Tuning a nanobody against a bacterial nucleoid-associated protein

The target was the nucleoid-associated protein HG443_002630 from Candidatus Saccharibacteria, or possibly one domain of it. Its binding site combined an exposed, acidic beta strand with neighbouring strands, loops and helices.

Target sequence: MAGFKDQMAMMQKLRKAQKELANELVEVEAGDGAVVIQFSGELKVVDVKIDPELIDLDNKAQLEGWIKSAIRDGLKAAQEVATEKMKPLMGGLGGMMGM

Starting nanobody, 126 residues: QVQLVETGGGLVQPGGSLRLSCTASGFTVSDYYMRWVRQAPGKGLEWLSGITRNRGIITYADSVKGRFTISRDNAKNTLYLQMNSLQPDDTAVYFCAALSNGDVVYLNSRRGFDYWGQGTQVTVSS

In silico complex, binder last:
């Protein structure tokens, strides 16, 4: 049975982990470096780089495909990192709440 | 067979500069995503900078942008980190690392990286 002190300690751990999600960074590239995007575990875009020498503006569909792929893969990876960091704490919180 | 060896660390006074080198054997640095990370005593890994395969798109952490410069010399198969305006909180072991395959890189983690160097100590002290 979780006591009041245990609930407060768990909530402090949860707040700390949420703040640390900003430091859980992933970087995704598409088109052999043509598009590079960084995401955080907060699911925020941290940076975007495009190499103009690898971009063919007469083929905009190719660039759009690379951007779509980078966003899709980056959001998935960022969510996975966030889940991995939060999952142990949520299990502990869930147990305390369900008691 | 595959190796990354960092050199160039040492003791430097605040405001000073160092250039770290990371020489690869067993693979070609331009075929890999290369990065510099550091670990201060009692702290986790901190990604500093990376350079992508082929064309070498460069990214920096906000904490070192403007002070540190990553570069790659393909003829020498070597990655560099020029560090300027060093301060005591830059004291750490500095590592280079390589990732051969994958469109996703986990920056503040060893996750997914194929090869790591042994590290070189940088100490910034009066």
């Amino acid at each position: 049975m979780a006591g009041f002190k245990d609930q407060m300690a768990m909530m402090q751990k949860l707040r700390k982990a949420q703040k640390e999600l900003a430091n859980e960074l992933v970087e995704v590239e598409a088109g052999d470096g043509a598009v590079v995007i960084q995401f955080s575990g907060e699911l925020k875009v941290v940076d975007v780089k495009i190499d103009p020498e690898l971009i063919d503006l007469d083929n905009k569909a190719q660039l759009e495909g690379w951007i779509k792929s980078a966003i899709r893969d980056g959001l998935k990876a960022a969510q996975e990192v966030a889940t991995e960091k939060m999952k142990p704490l949520m299990g502990g919180l869930g147990g305390m709440m369900g008691m | 067979q595959v190796q990354l060896v960092e050199t160039g660390g040492g003791l430097v006074q605040p405001g000073g500069s160092l250039r770290l080198s990371c020489t690869a054997s067993g693979f070609t640095v331009s075929d890999y995503y290369m990065r510099w990370v550091r670990q201060a005593p009692g702290k986790g890994l901190e990604w500093l900078s990376g350079i992508t395969r082929n064309r070498g798109i460069i990214t920096y952490a906000d904490s070192v942008k403007g002070r540190f410069t990553i570069s790659r010399d393909n003829a020498k198969n070597t990655l560099y980190l020029q560090m300027n305006s060093l301060q005591p909180d830059d004291t750490a072991v500095y590592f280079c690392a390589a990732l051969s395959n994958g469109d996703v890189v986990y920056l503040n983690s060893r996750r997914g990286f194929d090869y790591w160097g042994q590290g070189t100590q940088v100490t910034v002290s009066s």

Numbering is sequential along each chain and follows no antibody scheme. Every structure and every effect on binding here was a computed judgement of a predicted interface, not a measurement.

In the starting model, the binder's third antigen-binding loop, CDR3, lay along the target strand, with Asp103, Val105 and Leu107 making backbone hydrogen bonds to target Glu29, Glu27 and Leu25. CDR1 reached target Glu27, and CDR2 extended toward target Asp51. A script made each set of replacements in the best binder so far, called the baseline.

Design 1. With Val105Tyr/Asn108Arg in CDR3, predicted binding went down. Val105 had paired with the backbone of target Glu27, and Asn108 had hydrogen bonded to the backbone of target Asn23. The variant could not be placed reliably on the target, and neither replacement could be singled out as the cause.

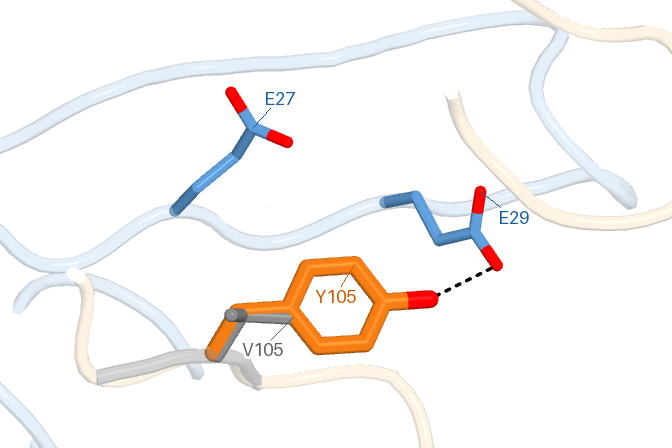
Binder Val105Tyr near target Glu27 and Glu29, with the old side chain gray, the new one orange and target residues blue. Only one of the repeated predictions is pictured each time, with dashes for its possible hydrogen bonds; the text goes by what most predictions agree on, which may be fewer bonds.

Design 2. Leu107Ser in CDR3 likely made a poorer binder than the baseline. Leucine had rested against target Leu25, Val26, Glu27 and Gln38, while the serine variant had no dependable binding geometry. A small polar side chain probably could not cover that surface.

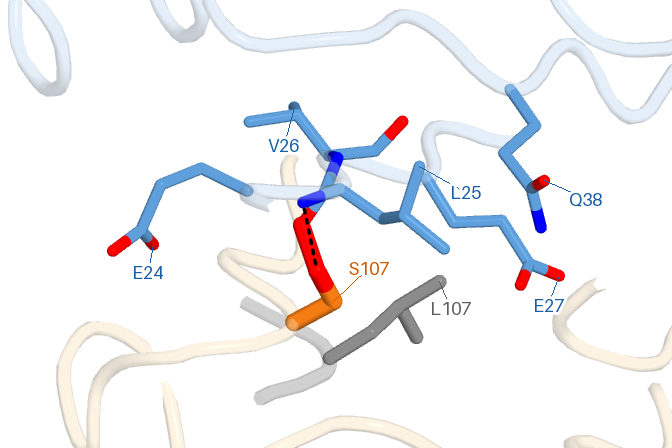
Binder Leu107Ser beside target Leu25, Val26, Glu27 and Gln38.

Design 3. The Asp103Asn variant was predicted to bind more strongly than the baseline. This CDR3 aspartate had held a negative charge close to target Glu29. Asparagine kept the backbone pairing and added hydrogen bonds to the Glu29 backbone and to target Asp73. It plausibly helped by trading repulsion for a hydrogen bond donor of similar size, and it was carried forward.

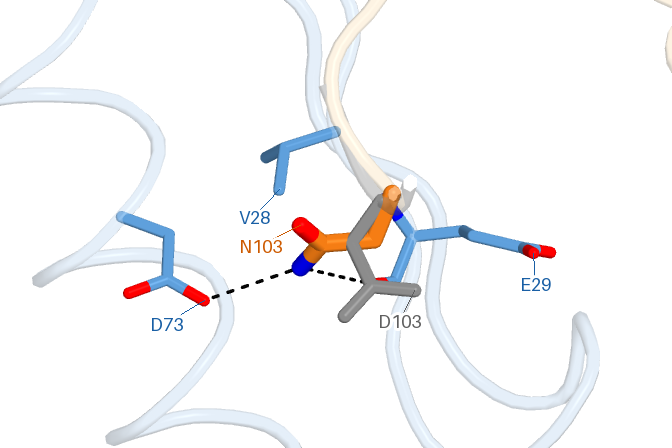
Binder Asp103Asn with target Val28, Glu29 and Asp73.

Design 4. In a word, the prediction for Val105Leu/Tyr106Val was worse. Leu105 preserved CDR3's backbone bond to target Glu27. However, where Tyr106 had spanned target Val26, Ala77 and Val81, valine reached only Val81. Lost hydrophobic coverage was a likely cause, though the replacements were not tested separately.

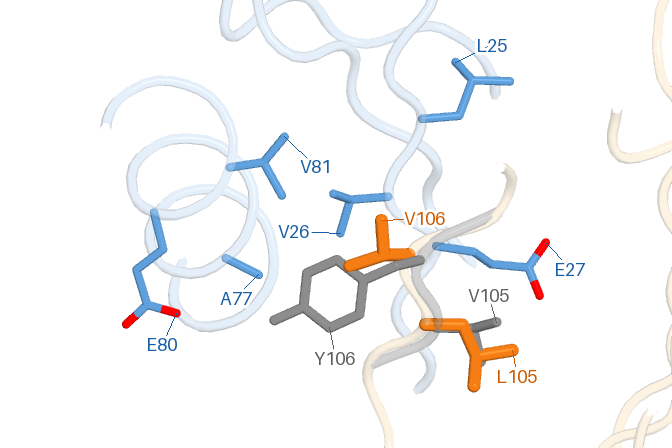
Binder Val105Leu/Tyr106Val with target Val26, Glu27, Ala77 and Val81.

Design 5. Applied to the baseline, Asn54Tyr in CDR2 was computed to be about neutral. Asparagine had hydrogen bonded to target Asp32, and tyrosine found no lasting contact, suggesting that this bond contributed little. Like every tie, it left the baseline unchanged.

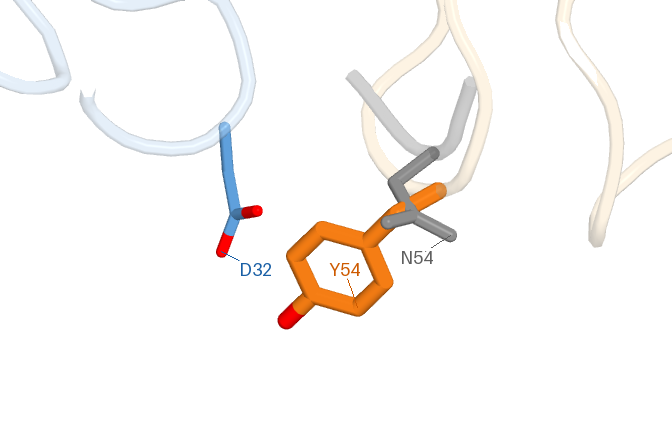
Binder Asn54Tyr near target Asp32.

Design 6. Predicted binding after Leu107Met was about the same. Methionine kept the backbone bond to target Leu25, covered the same residues as leucine and also touched target Val26. Nearby, binder Tyr106 gained a hydrogen bond to target Glu80. A flexible nonpolar side chain of similar size seemed an adequate substitute.

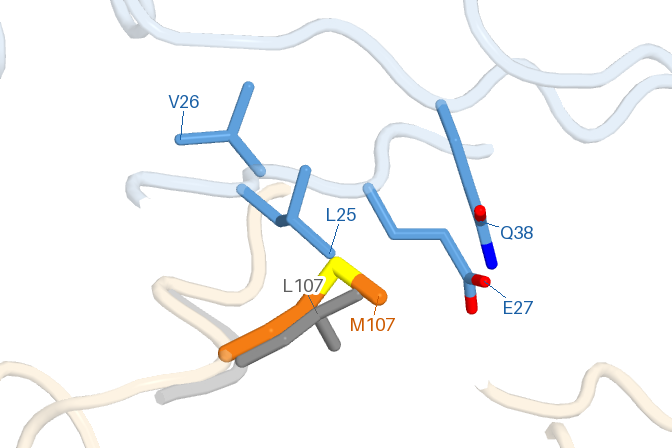
Binder Leu107Met beside target Leu25, Val26, Glu27 and Gln38.

Design 7. With Ile58Asp/Asn103Ile, modelled binding fell. In CDR2, Ile58 had only grazed target Lys49, and aspartate made no stable contact. In CDR3, Ile103 kept the backbone pairing but lacked asparagine's side-chain bonds to target Glu29 and Asp73. Binder Ile57 also lost touch with target Gly33 and Val36. Either the missing polar bonds or the added acid near an acidic surface could have been responsible.

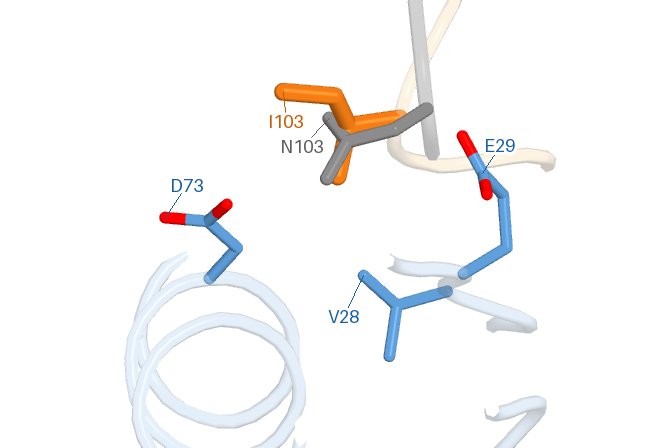
Binder Asn103Ile with target Val28, Glu29 and Asp73.

Design 8. Asn54Arg/Asn103Arg was likely on par with the baseline. Arg54 merely brushed target Asp32, to which asparagine had hydrogen bonded. Arg103 retained the bonds to the backbone of target Glu29 and formed a salt bridge with target Asp73. This suggested that a charged donor could also serve at 103, though the paired changes might have offset each other.

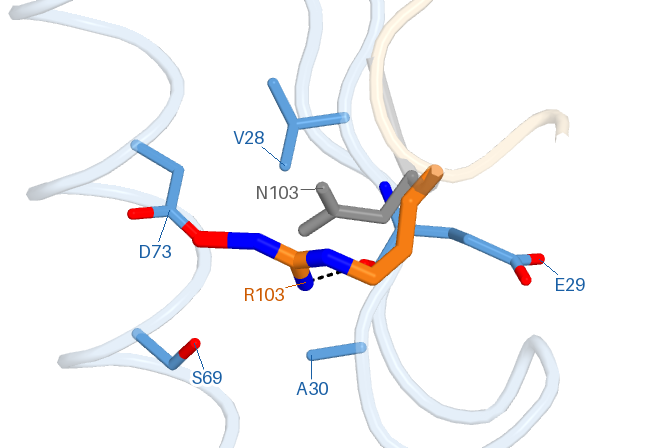
Binder Asn103Arg with target Glu29, Ala30, Ser69 and Asp73.

Design 9. The Leu107Tyr variant was expected to bind less strongly than the baseline. Tyrosine kept leucine's contacts and added hydrogen bonds to target Glu27 and Gln38, while binder Tyr106 gained one to target Glu80. These contacts did not explain the decline, although a rigid ring with a polar tip may have been costly to bury here.

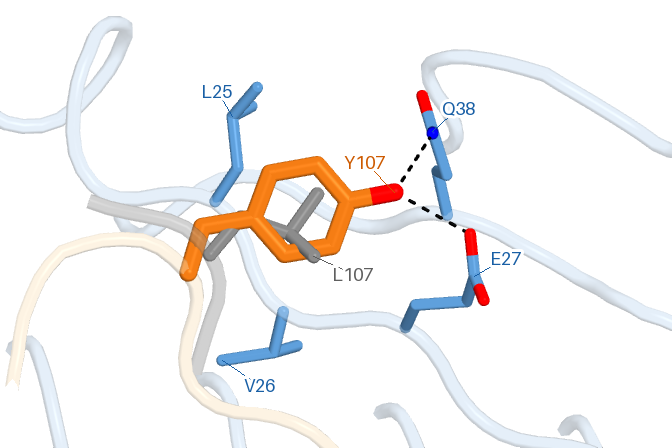
Binder Leu107Tyr beside target Leu25, Val26, Glu27 and Gln38.

Design 10. The computed verdict on Val104Asn was simply worse. This CDR3 valine had sat against target Val28, and with asparagine no trustworthy arrangement of the complex emerged. An amide, which gives up bonds to water when buried, was probably a poor partner for that nonpolar spot.

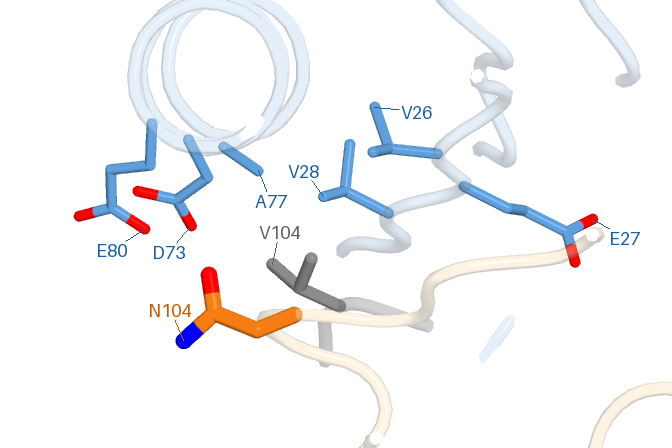
Binder Val104Asn among target Val26, Val28, Asp73 and Ala77.

Design 11. Made in the baseline, Asn54His had little predicted effect. The CDR2 hydrogen bond to target Asp32 gave way to a glancing contact, and binder Arg55 stopped leaning on target Glu53. Once again, the Asp32 bond appeared dispensable.

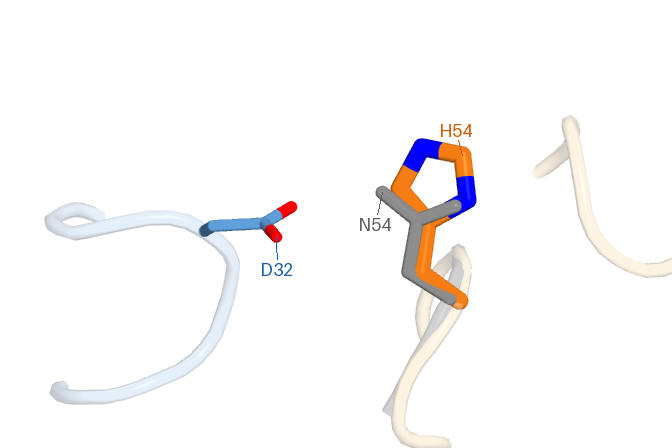
Binder Asn54His near target Asp32.

Design 12. Modelled binding after Ile58Trp was essentially unchanged. Both side chains only skimmed target Lys49, so this CDR2 position probably had room for the bulk. Contacts lost between binder Ile57 and target Gly33, and between binder Tyr106 and target Ala77, carried no evident cost.

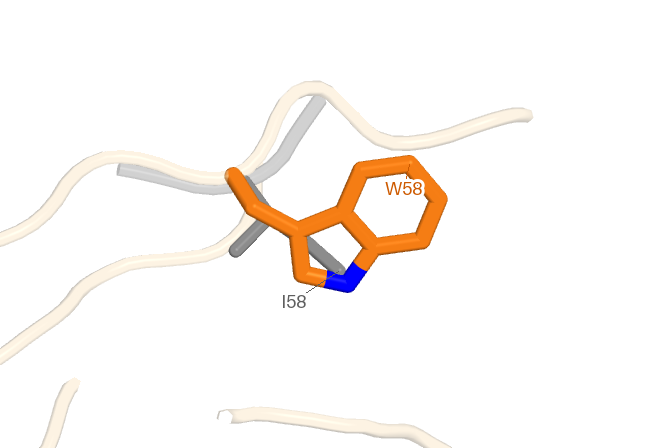
Binder Ile58Trp, with no target residue close enough to be drawn.

Design 13. When Thr59Tyr was made in CDR2, predicted binding dropped. Threonine had hydrogen bonded to target Glu27 and touched target Lys49. Tyrosine lay against target Val36 and Lys49 but gave up that bond, and binder Ile57 came away from target Gly33 and Val36. The larger ring may have displaced its neighbour.

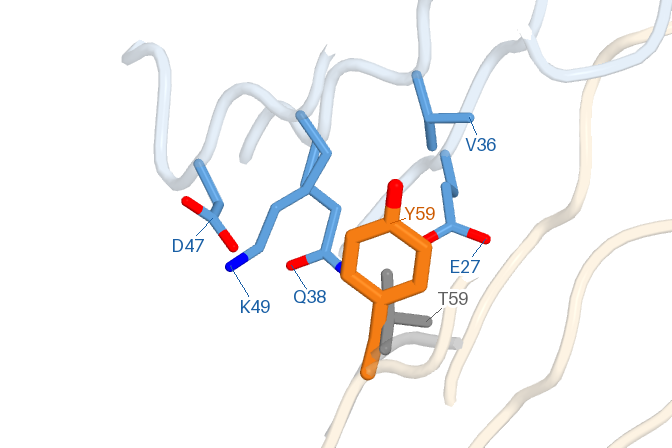
Binder Thr59Tyr with target Glu27, Val36, Gln38 and Lys49.

Design 14. Arg55Lys in CDR2 likely bound about as well as the baseline. Arginine had formed salt bridges with target Asp51 and Glu53, whereas lysine kept only the contact with target Leu54. Those particular bridges apparently added little, at least while the positive charge remained.

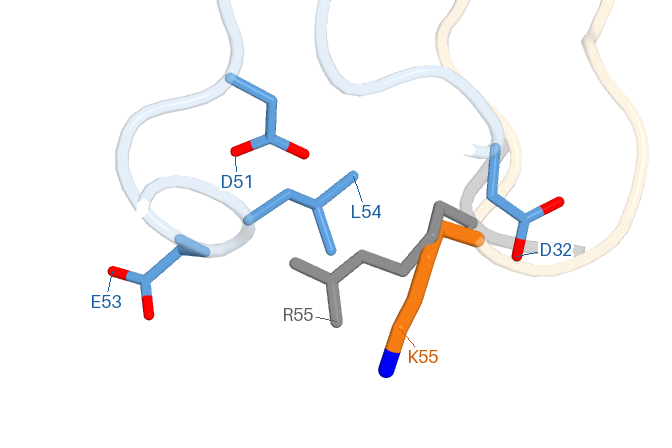
Binder Arg55Lys with target Asp32, Asp51, Glu53 and Leu54.

Design 15. The Tyr33Arg variant was computed to bind more tightly than the baseline. In CDR1, tyrosine had hydrogen bonded to target Glu27, while arginine formed salt bridges with both Glu27 and Glu29. Binder Arg35 also gained a bridge to Glu27, although losses elsewhere included the one from binder Arg55 to target Asp51. Positive charge seemed to suit the strand's glutamates, and Arg33 joined Asn103 in the baseline.

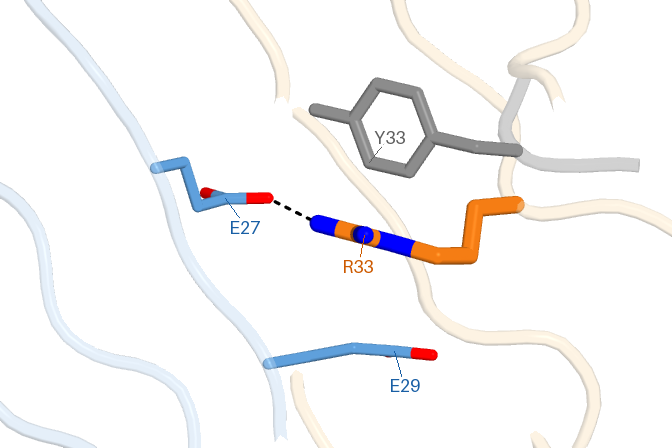
Binder Tyr33Arg with target Glu27 and Glu29.

Design 16. Summed up in a word, the forecast for Tyr106Phe/Arg110Gly in CDR3 was better. Phenylalanine kept the ring against target Val26, Ala77 and Val81 and also reached target Glu24. Position 110 had no persistent contact before or after. Elsewhere, binder Trp47 met target Leu25, binder Val104 met target Ala77, and binder Asn103 regained a bond to the backbone of target Glu29. Removing the hydroxyl or adding glycine's flexibility might have settled the loop, and both replacements were carried forward together.

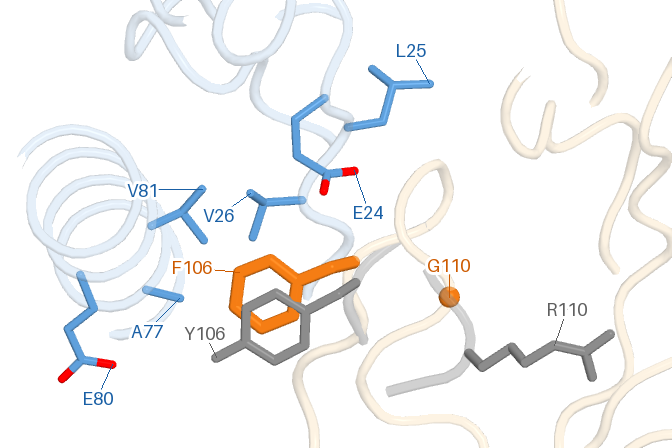
Binder Tyr106Phe/Arg110Gly with target Glu24, Val26, Ala77 and Val81.

Design 17. Applied to this baseline, Asn54Tyr/Phe106Tyr was predicted to disfavor binding strongly. Asn54 had by now been hydrogen bonding to target Asp51, and tyrosine held no consistent contact there. Tyr106 still covered the hydrophobic patch, but both it and binder Asn108 lost target Glu24, and binder Ile57 lost target Ile50. Asn54Tyr had been neutral earlier, when asparagine had a different partner, so the blame could not be assigned to position 106 alone.

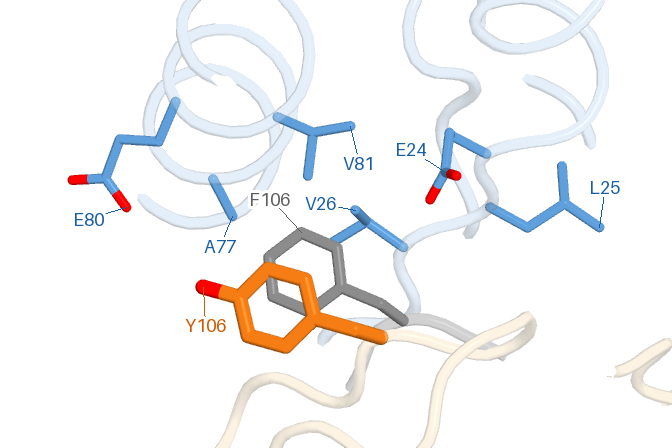
Binder Phe106Tyr with target Glu24, Val26, Ala77 and Val81.

Design 18. Expected binding after Leu107Gln/Ser109Tyr in CDR3 was far weaker. Gln107 kept leucine's contacts and added hydrogen bonds to target Glu24 and Glu27. Tyr109 exchanged serine's side-chain bond to target Glu24 for one to target Glu84. Meanwhile, binder Phe106 lost Glu24 and binder Asn103 lost a bond to target Glu29. The result fitted the earlier trouble with polar residues at 107, though Tyr109 may have contributed.

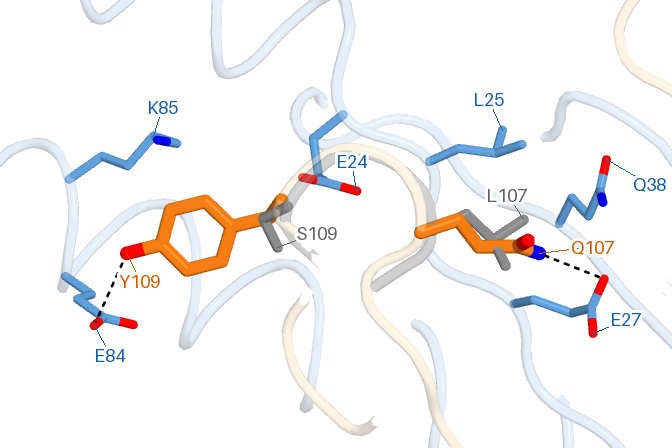
Binder Leu107Gln/Ser109Tyr with target Glu24, Leu25, Glu27 and Glu84.

The best binder overall was design 16, carrying Tyr33Arg/Asp103Asn/Tyr106Phe/Arg110Gly. It was predicted to bind far better than the starting nanobody, with moderate confidence in its modelled interface.

Final sequence: QVQLVETGGGLVQPGGSLRLSCTASGFTVSDYRMRWVRQAPGKGLEWLSGITRNRGIITYADSVKGRFTISRDNAKNTLYLQMNSLQPDDTAVYFCAALSNGNVVFLNSGRGFDYWGQGTQVTVSS

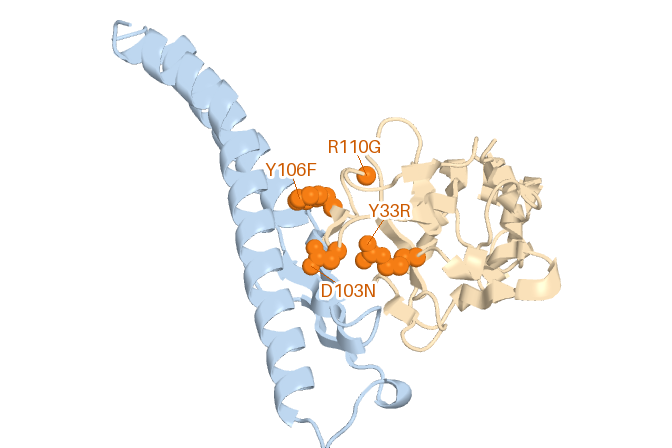
The whole final complex, with the target pale blue, the binder pale orange and side chains that differ from the start as orange spheres.

The predictions favored a binder whose CDR3 paired with the target strand through the backbones of positions 103, 105 and 107. Along that stretch, they preferred a hydrogen bond donor such as asparagine at 103, nonpolar valine at 104, and leucine or methionine at 107. Position 106 did best with an aromatic ring over target Val26, Ala77 and Val81, particularly phenylalanine accompanied by Gly110. Outside CDR3, they favored arginine at 33, which with binder Arg35 faced target Glu27 and Glu29, and threonine over tyrosine at 59. Binder positions 54, 55 and 58 tolerated the single replacements tried but offered no gain.

The things to avoid, by these predictions, were an acid at binder position 103, a polar side chain at 104 or 107, and probably a small one at 106. Extra hydrogen bonds alone were no guarantee of stronger predicted binding, which seemed to depend more on complementing the strand's charges while keeping nonpolar side chains over its nonpolar surfaces.